Student: The target is a dehydratase from Nocardiaceae, with this sequence: MTDTAPTPDLAEFPLRRRGAYFEKFETGKVFPHHWGRSITTADNVLFSTALAHWSPLYLNAEYARAHGHKDSQLNPFLVLCTVVGLSVEDLSESAGPFLGIEECVFERPVYPGDTVRTESVVLDSRPSASRPGYGIVTWRTTAFDQNDEVILRFVRKNLLAGQKLL

The starting minibinder is: KRISFSIDVDSDGKMTKEEYIKKLIREAIRQRREIRRIAEENDLDDEEVQMLFDFAKFALLMQLMQVLSSEEEEVPDFSVDIEAVED

The predicted pose of the binder on its target:
């Protein structure tokens, strides 16, 4: 005996956009991004290899130790991408293009096994002059290691839809 | 001294994908000269210089992926900057 229920038409299931509209980002609002993530040697090797970043600091622990590091250093751009990824649910999952990262400074080296957490603060939010119904939001994001030491800071901008467009 | 990295997308500047690709090539050349200047002016060691080249490759790859993933005929302009920042 077979159950032959009709196949639902996927076009009838609209994709629901999760996210924050630009109007929700008031200057000074703080987002302590909830998740953290430990970054591993496996992450480091995969990322560095994919980008053809062949520095022995990332890939050779003997070399890194000879140069004052306790272990191979995590690729700073892997750390950056990880930090951006930890912020996405709170800041930029709504539609709208990335507009830039500014003032990106790597404050301290990060090593395999370190755990990263992040927080962001709204620096500015304003309607876009060139894209009606959209706004431009500017955040400062700061990343910390497990000892609450700052490892990375940057300013990020995105174009975000306003509430009326969604 | 600290080194600051920036990538900026000009949402009002538009160019064709062909113009964008040509700009990426010119930017790769310009960034090599700029990295040499910054390294000399700030007495950077080889590891610091390697990080600047790693940034340049990362930034250009990100911009290339952006143009390759776009379905539009025109894409926004961009800039990539490296500067020494007093701390």
């Amino acid at each position: 005996m077979t159950d032959t229920a009709p196949t639902p038409d996927l076009a009838e299931f609209p994709l629901r956009r999760r996210g924050a509209y630009f109007e929700k980002f008031e200057t000074g609002k703080v987002f302590p991004h909830h998740w953290g993530r430990s970054i591993t040697t496996a992450d480091n090797v995969l990322f560095s290899t994919a980008l053809a970043h062949w520095s022995p600091l990332y890939l050779n622990a003997e070399y890194a130790r000879a140069h004052g590091h306790k272990d191979s250093q995590l690729n700073p751009f892997l750390v950056l991408c990880t930090v951006v990824g930890l912020s996405v649910e709170d800041l930029s999952e709504s539609a709208g293009p990335f507009l830039g990262i500014e003032e990106c400074v790597f404050e301290r080296p990060v090593y395999p096994g370190d755990t990263v957490r992040t927080e962001s603060v709204v620096l500015d939010s304003r309607p876009s002059a060139s894209r009606p119904g959209y706004g431009i939001v500017t955040w400062r994001t700061t990343a910390f290691d497990q000892n609450d030491e700052v490892i990375l800071r940057f300013v990020r901008k995105n174009l975000l839809a306003g509430q009326k467009l969604l | 001294k600290r080194i600051s990295f920036s990538i900026d997308v000009d949402s009002d500047g538009k160019m064709t994908k062909e113009e964008y690709i040509k700009k990426l090539i010119r930017e790769a050349i310009r960034q090599r000269r700029e990295i040499r200047r910054i390294a000399e002016e700030n007495d950077l060691d080889d590891e610091e210089v390697q990080m600047l080249f790693d940034f340049a490759k990362f930034a250009l790859l990100m911009q290339l992926m952006q143009v390759l993933s776009s379905e539009e005929e025109e894409v926004p302009d961009f800039s990539v900057d490296i500067e020494a920042v007093e701390d």

Tutor: All structures and binding outcomes here are computed predictions, with no measurements behind them.

Student: The first trial changes binder Asp54 to Tyr. This helix residue hydrogen-bonds to target His53 and Tyr58 and rests against Phe77. What happens?

Tutor: Predicted binding is much weaker, and no reliable bound arrangement emerges. A bulky ring probably cannot fit where the small aspartate makes its hydrogen bonds.

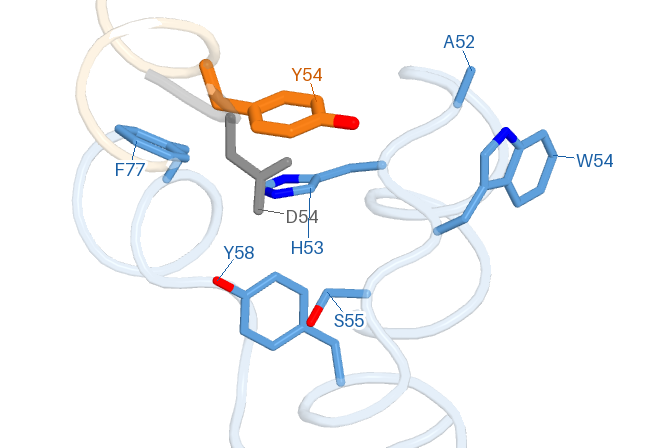
Asp54 to Tyr near target His53, Tyr58 and Phe77, with the old side chain gray, the new one orange and target residues blue. In every panel, a dashed line is a polar contact in that particular model; the text counts only contacts that most of the models share.

Student: What about Lys57 to Tyr? The lysine lies against target His53 and hydrogen-bonds to the Ala52 backbone.

Tutor: That is a poorer predicted binder. Tyrosine bonds to the backbone of target Leu51 instead, and binder Phe58 loses touch with target Leu80, suggesting that the ring shifts the helix.

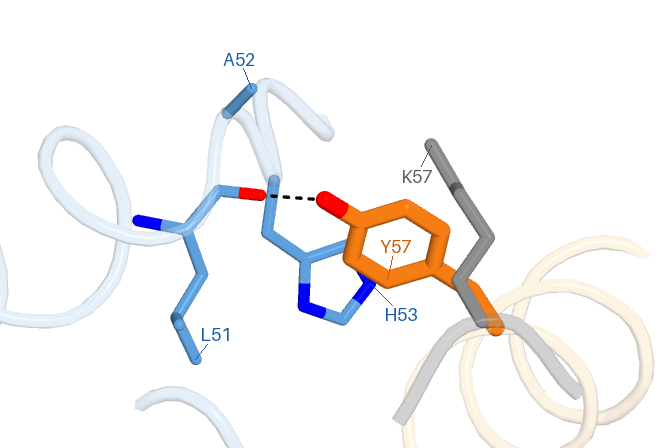
Lys57 to Tyr beside target Leu51, Ala52 and His53.

Student: On the binder's strand, Val9 touches target Leu99 and pairs with its backbone. How does Val9 to Ile fare?

Tutor: It is expected to be a stronger binder and becomes the running best. Isoleucine keeps those contacts and also reaches target Phe98, probably burying more nonpolar surface.

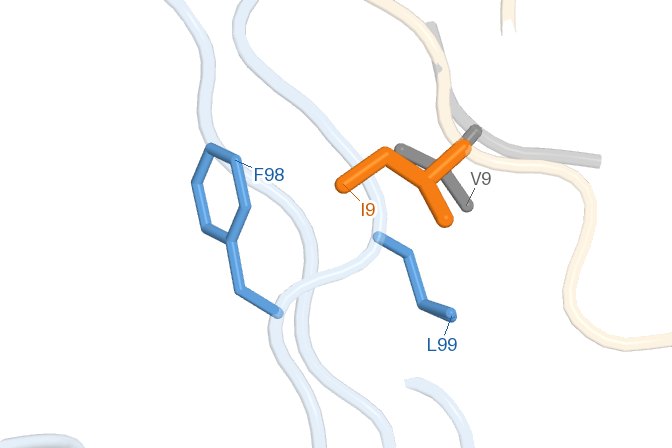
Val9 to Ile beside target Phe98 and Leu99.

Student: And Phe5 to Met? The ring contacts target Cys104 and Phe106, while its backbone pairs with Cys104.

Tutor: The substitution is predicted to be harmful. Methionine preserves the pairing and the Phe106 contact, but leans on target Phe77 instead of Cys104. Its flexibility may make it costlier to hold in place.

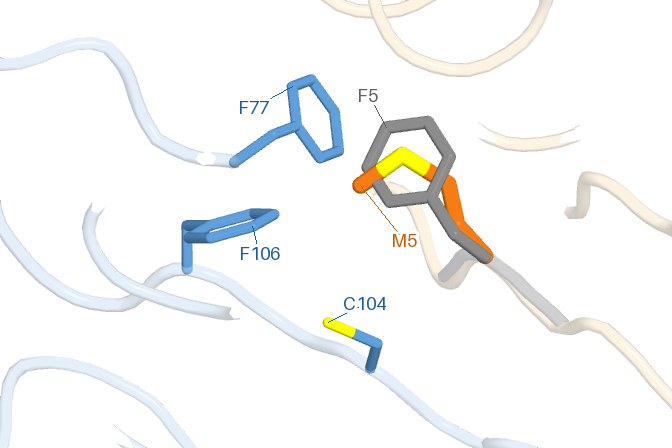
Phe5 to Met among target Phe77, Cys104 and Phe106.

Student: Binder Met51 sits against target Pro76, Phe77 and Phe106. What does Met51 to Leu do?

Tutor: It is predicted to be advantageous and joins the running best. Leucine touches the same residues, so the contacts alone don't explain the gain. A less flexible side chain may suit this hydrophobic patch.

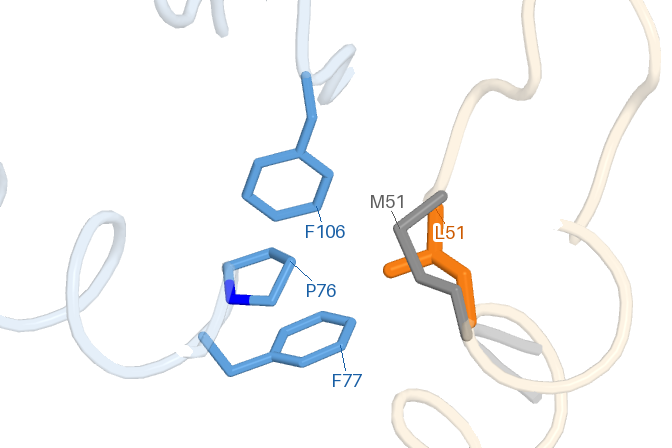
Met51 to Leu against target Pro76, Phe77 and Phe106.

Student: Next come Asp12 to Tyr and Phe58 to Tyr. Asp12, in a loop, hydrogen-bonds to target Ser130, and Phe58 nestles among target Leu51, Phe77, Leu80 and Cys81.

Tutor: Predicted binding is weaker, although both tyrosines keep those partners. Burying a hydroxyl in the nonpolar pocket could be costly, but neither substitution is tested alone.

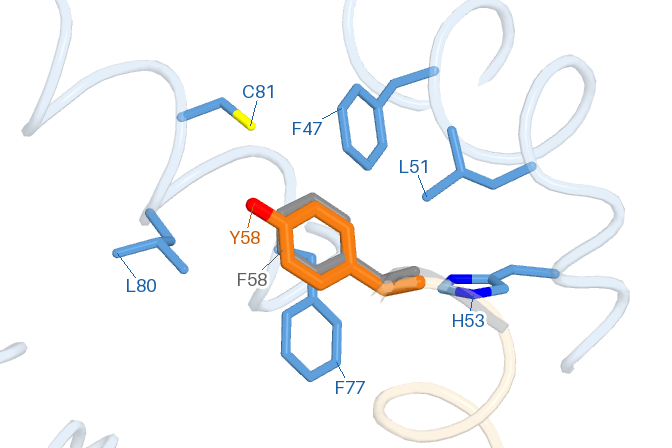
Phe58 to Tyr among target Leu51, Phe77, Leu80 and Cys81.

Student: What about Ile3 to Thr, Glu47 to Pro and Leu51 to Tyr together? Ile3 only grazes target Cys104 and Val105. Glu47 touches target Leu57 and hydrogen-bonds to His69, while binder Leu51 covers target Pro76, Phe77 and Phe106.

Tutor: This is expected to be a far weaker binder, with no dependable placement on the target. Proline may disrupt the helix, or tyrosine may crowd the patch.

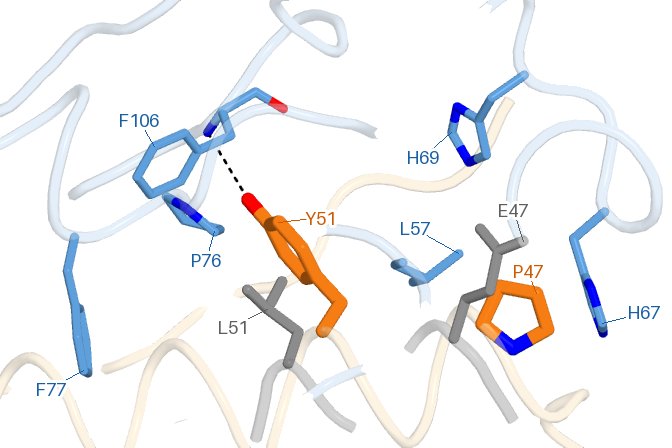
Leu51 to Tyr and Glu47 to Pro near target Leu57, His69, Pro76, Phe77 and Phe106.

Student: Another trial combines Phe5 to Tyr, Gln50 to Tyr and Leu61 to Glu. The old side chains touch target Phe106, Ser55 and Leu51, respectively.

Tutor: The combination is predicted to be severely damaging, and the complex cannot be modelled with confidence. A charge facing target Leu51 is a plausible cause, though either tyrosine could contribute.

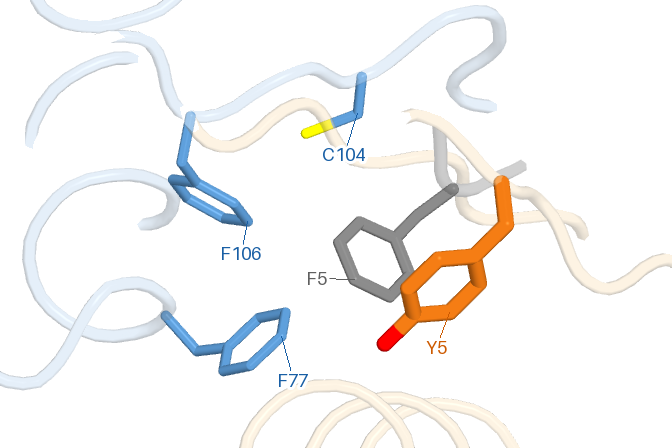
Phe5 to Tyr, laid onto the earlier design's pose, near target Phe77, Cys104 and Phe106.

Student: How about Ile9 to Phe with Ser11 to Ile? Ile9 contacts target Phe98 and Leu99, whereas Ser11 just brushes Leu99.

Tutor: Predicted binding is stronger, and both are carried forward. Phe9 retains the Phe98 contact and the backbone pairing. Ile11 settles against target Leu99, Arg131 and Leu159, and its backbone hydrogen-bonds to Arg131. This likely anchors the loop, although the credit belongs to the pair.

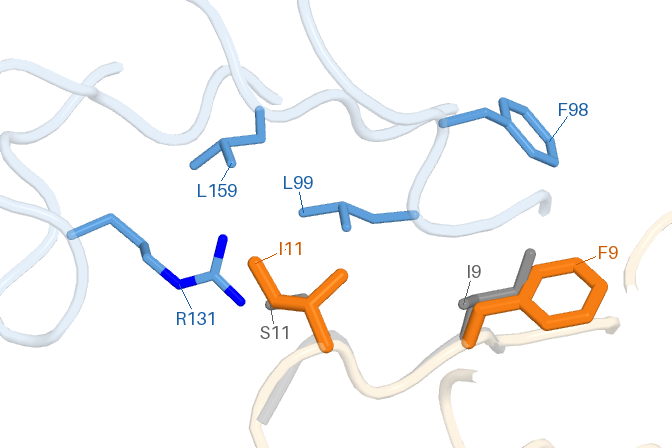
Ile9 to Phe and Ser11 to Ile beside target Phe98, Leu99, Arg131 and Leu159.

Student: With that ring resting on target Phe98, what does Phe9 to Tyr do?

Tutor: It is predicted to be harmless but no real gain, so Phe9 stays. Tyrosine touches target Phe98 and Leu99 and keeps the backbone pairing. There seems to be room for a hydroxyl here.

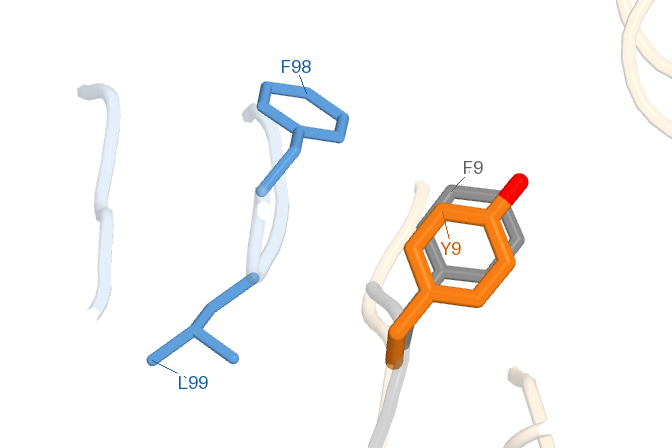
Phe9 to Tyr beside target Phe98 and Leu99.

Student: Next are Ile7 to Ser, Ile11 to Pro and Phe58 to Val. Ile7 pairs with the backbone of target Ile101, Ile11 contacts target Leu99, Arg131 and Leu159, and Phe58 fills the pocket around target Phe47 and Phe77.

Tutor: The result is a much poorer predicted binder that finds no convincing position. Valine probably underfills the pocket, while serine and proline could unsettle the strand and loop.

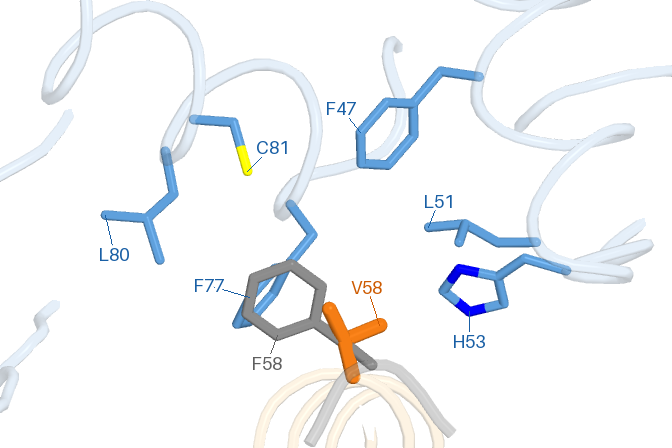
Phe58 to Val among target Phe47, Leu51, Phe77, Leu80 and Cys81.

Student: And Ser6 to Arg? The serine touches target Glu102 and hydrogen-bonds to the Glu103 backbone.

Tutor: Predicted binding is essentially unchanged, and the running best keeps serine. Arginine lies against Glu102 without forming a salt bridge and gives up the hydrogen bond, so a nearby opposite charge is apparently not enough.

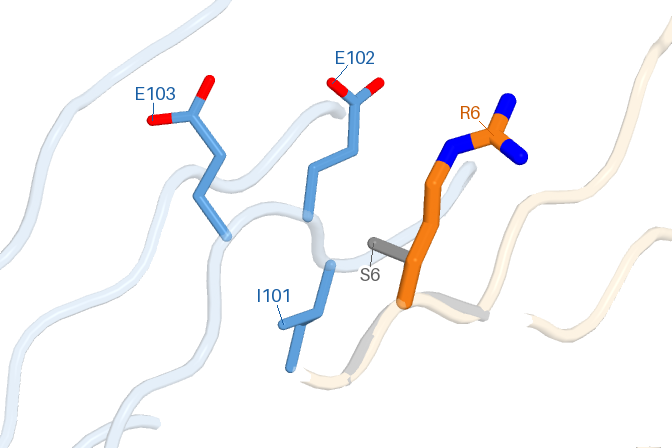
Ser6 to Arg beside target Ile101, Glu102 and Glu103.

Student: What about Phe5 to Leu, Asp8 to Arg and Gln66 to Ala? Phe5 touches target Phe106 and pairs with the Glu103 and Cys104 backbone. Asp8 sits by the similarly charged target Glu102, and Gln66 has no lasting target contact.

Tutor: Together they are predicted to be helpful, and all enter the running best. Arg8 forms a salt bridge with Glu102, while Leu5 keeps the pairing and touches target Phe77 and Phe106. Turning repulsion into attraction is a likely reason, but no variant isolates it.

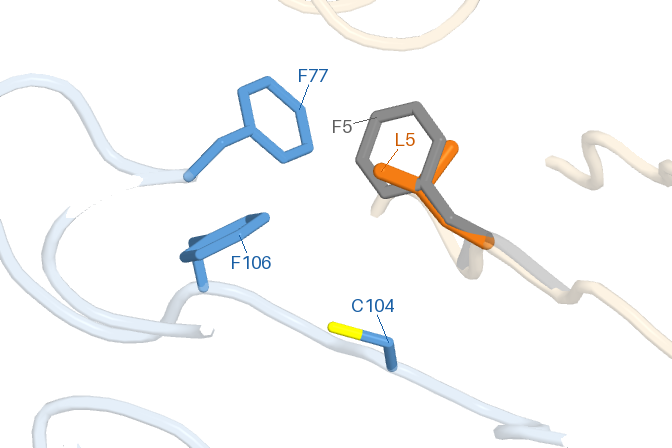
Phe5 to Leu among target Phe77, Cys104 and Phe106.

Student: Now take Asp12 to Tyr with Phe58 to His. Here Asp12 bonds to target Ser130 and forms a salt bridge with Arg131, and Phe58 contacts target Phe47, Phe77 and Cys81.

Tutor: Predicted binding is far weaker. Histidine only skims target Leu51 and His53, Tyr12 has no stable partner, and binder Ile11 loses target Arg131 and Leu159. Both sites seem to loosen, with the smaller, more polar ring probably ill suited to the pocket.

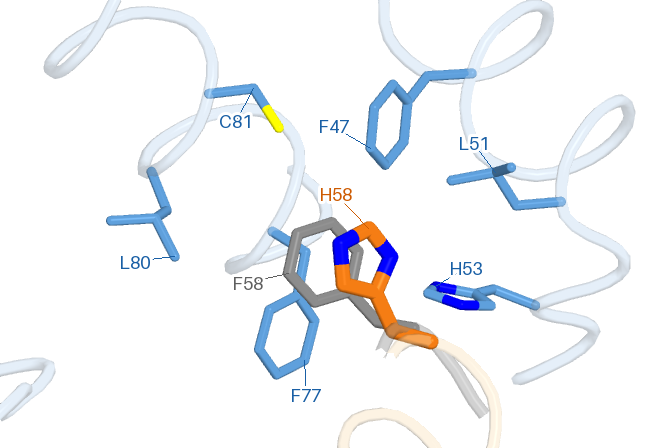
Phe58 to His among target Phe47, Leu51, His53, Phe77 and Cys81.

Student: How do Arg2 to Trp, Glu47 to Asp and Lys57 to Tyr fare? Arg2 touches target Val105 and forms a salt bridge with Glu107. Glu47 meets target Leu57 and His69, and Lys57 meets target Ala52 and His53.

Tutor: They make a poorer predicted binder. Tryptophan touches target Val105 and Arg153 but forfeits the salt bridge, while Asp47 keeps its partners. Tyr57 again bonds to the backbone of target Leu51, and its earlier result suggests it shares the blame.

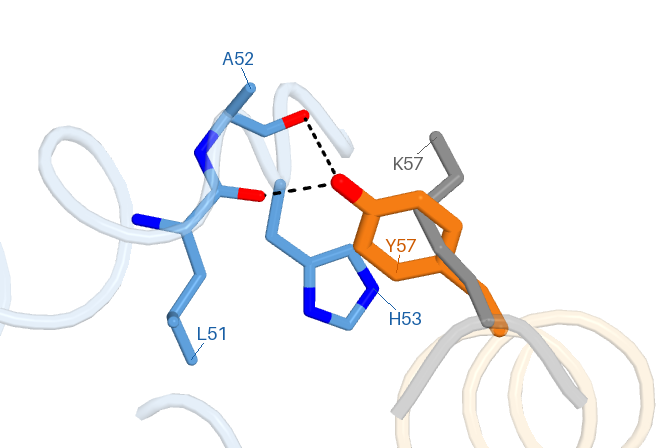
Lys57 to Tyr near target Leu51, Ala52 and His53.

Student: What of Arg8 to Tyr, Phe9 to Val and Asp12 to Gly? On the target, Arg8 pairs with Glu102, Phe9 covers Phe98 and Leu99, and Asp12 holds Ser130 and Arg131.

Tutor: These are predicted to be damaging. Tyr8 still touches Glu102 and Val9 still touches Leu99, but the salt bridges and the Phe98 contact disappear. Binder Ile11 also loses target Arg131 and Leu159, perhaps because glycine makes the loop more mobile.

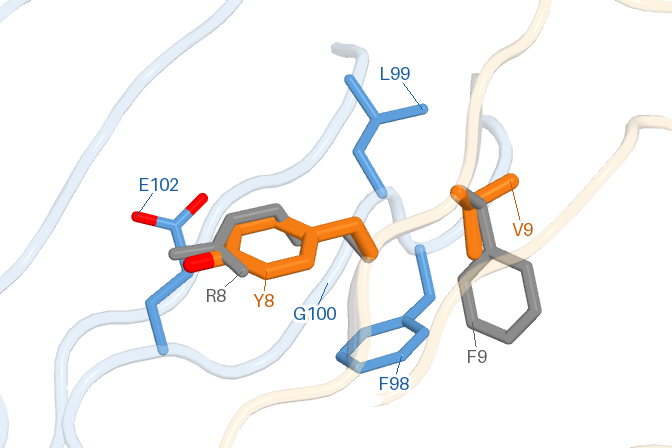
Phe9 to Val and Arg8 to Tyr beside target Phe98, Leu99 and Glu102.

Student: And binder Leu51 to Glu alone, where leucine covers target Pro76, Phe77 and Phe106?

Tutor: That is expected to be a weaker binder. Glutamate keeps Pro76 and Phe77 but loses Phe106, and binder Gln50 parts from target Ser55. This nonpolar patch probably offers a charge little in return for shedding water.

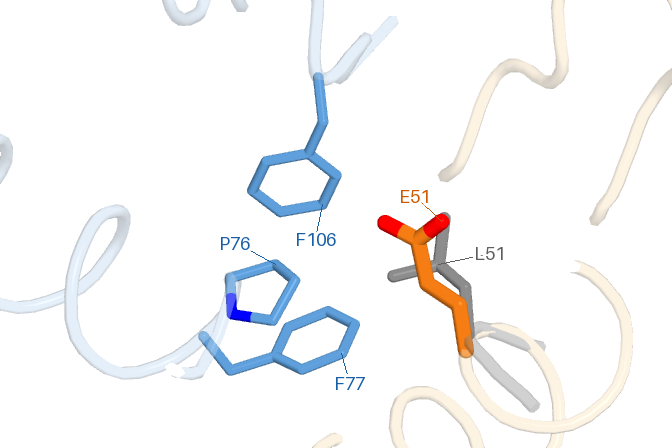
Binder Leu51 to Glu against target Pro76, Phe77 and Phe106.

Student: What about Arg8 to Lys, Leu51 to Phe and Phe58 to Leu? Arg8 has its salt bridge to target Glu102, binder Leu51 covers that same patch, and Phe58 contacts target Phe47, Phe77 and Cys81.

Tutor: Predicted binding is weaker. Lysine touches Glu102 without the salt bridge, and Phe51 keeps the patch contacts. Leu58 reaches target Leu51 and Phe77 but misses Phe47 and Cys81. The lost charge pair and an underfilled pocket may both matter.

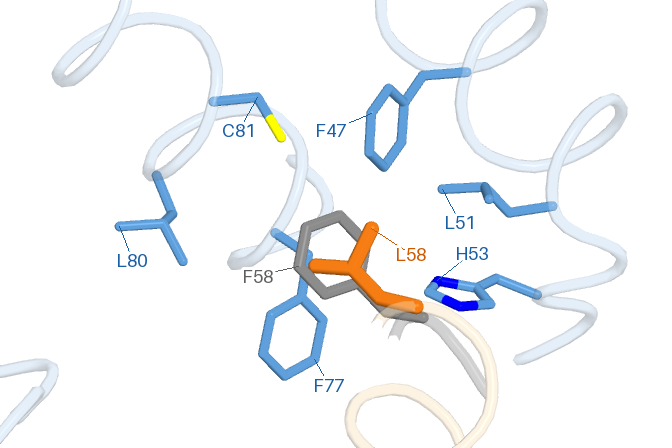
Phe58 to Leu among target Phe47, Leu51, Phe77 and Cys81.

Student: Which design is best overall?

Tutor: The one carrying Phe5 to Leu, Asp8 to Arg, Val9 to Phe, Ser11 to Ile, Met51 to Leu and Gln66 to Ala. Its interface is confidently modelled, and it is expected to be a much stronger binder than the starting design.

Its sequence is: KRISLSIRFDIDGKMTKEEYIKKLIREAIRQRREIRRIAEENDLDDEEVQLLFDFAKFALLMQLMAVLSSEEEEVPDFSVDIEAVED

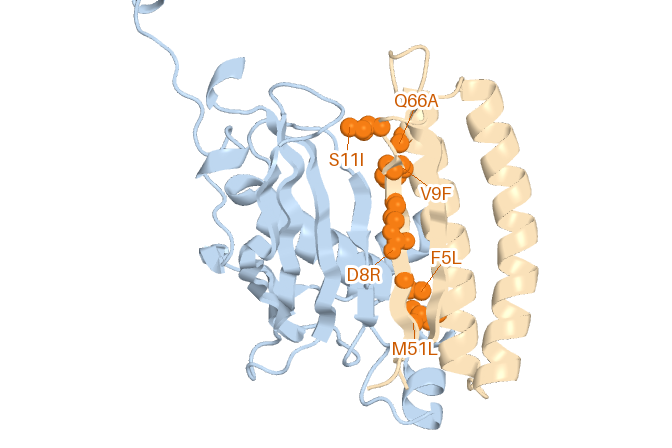
The final complex, with the target pale blue, the binder pale orange and side chains that differ from the start as orange spheres.

Student: So what does this target want from a binder?

Tutor: The predictions favor a strand and a helix working together. Binder positions 5, 7 and 9 pair with the target backbone from Leu99 to Cys104. Position 9 does best with a hydrophobic side chain large enough to reach target Phe98, and position 5 accepts Phe or Leu. Arg8 facing target Glu102 and Ile11 against target Arg131 and Leu159 are favored too, as is keeping Asp12, though that evidence comes from combined substitutions.

On the helix, the predictions favor Leu at 51 for the patch around target Phe77, a small hydrogen-bonding Asp at 54, and Lys at 57. Phe appears to suit the hydrophobic pocket at 58, although every replacement there comes with other changes. They disfavor tyrosine at 54 or 57, methionine at 5, a negative charge at 51, and combinations that put proline into the interface or make its nonpolar contacts more polar.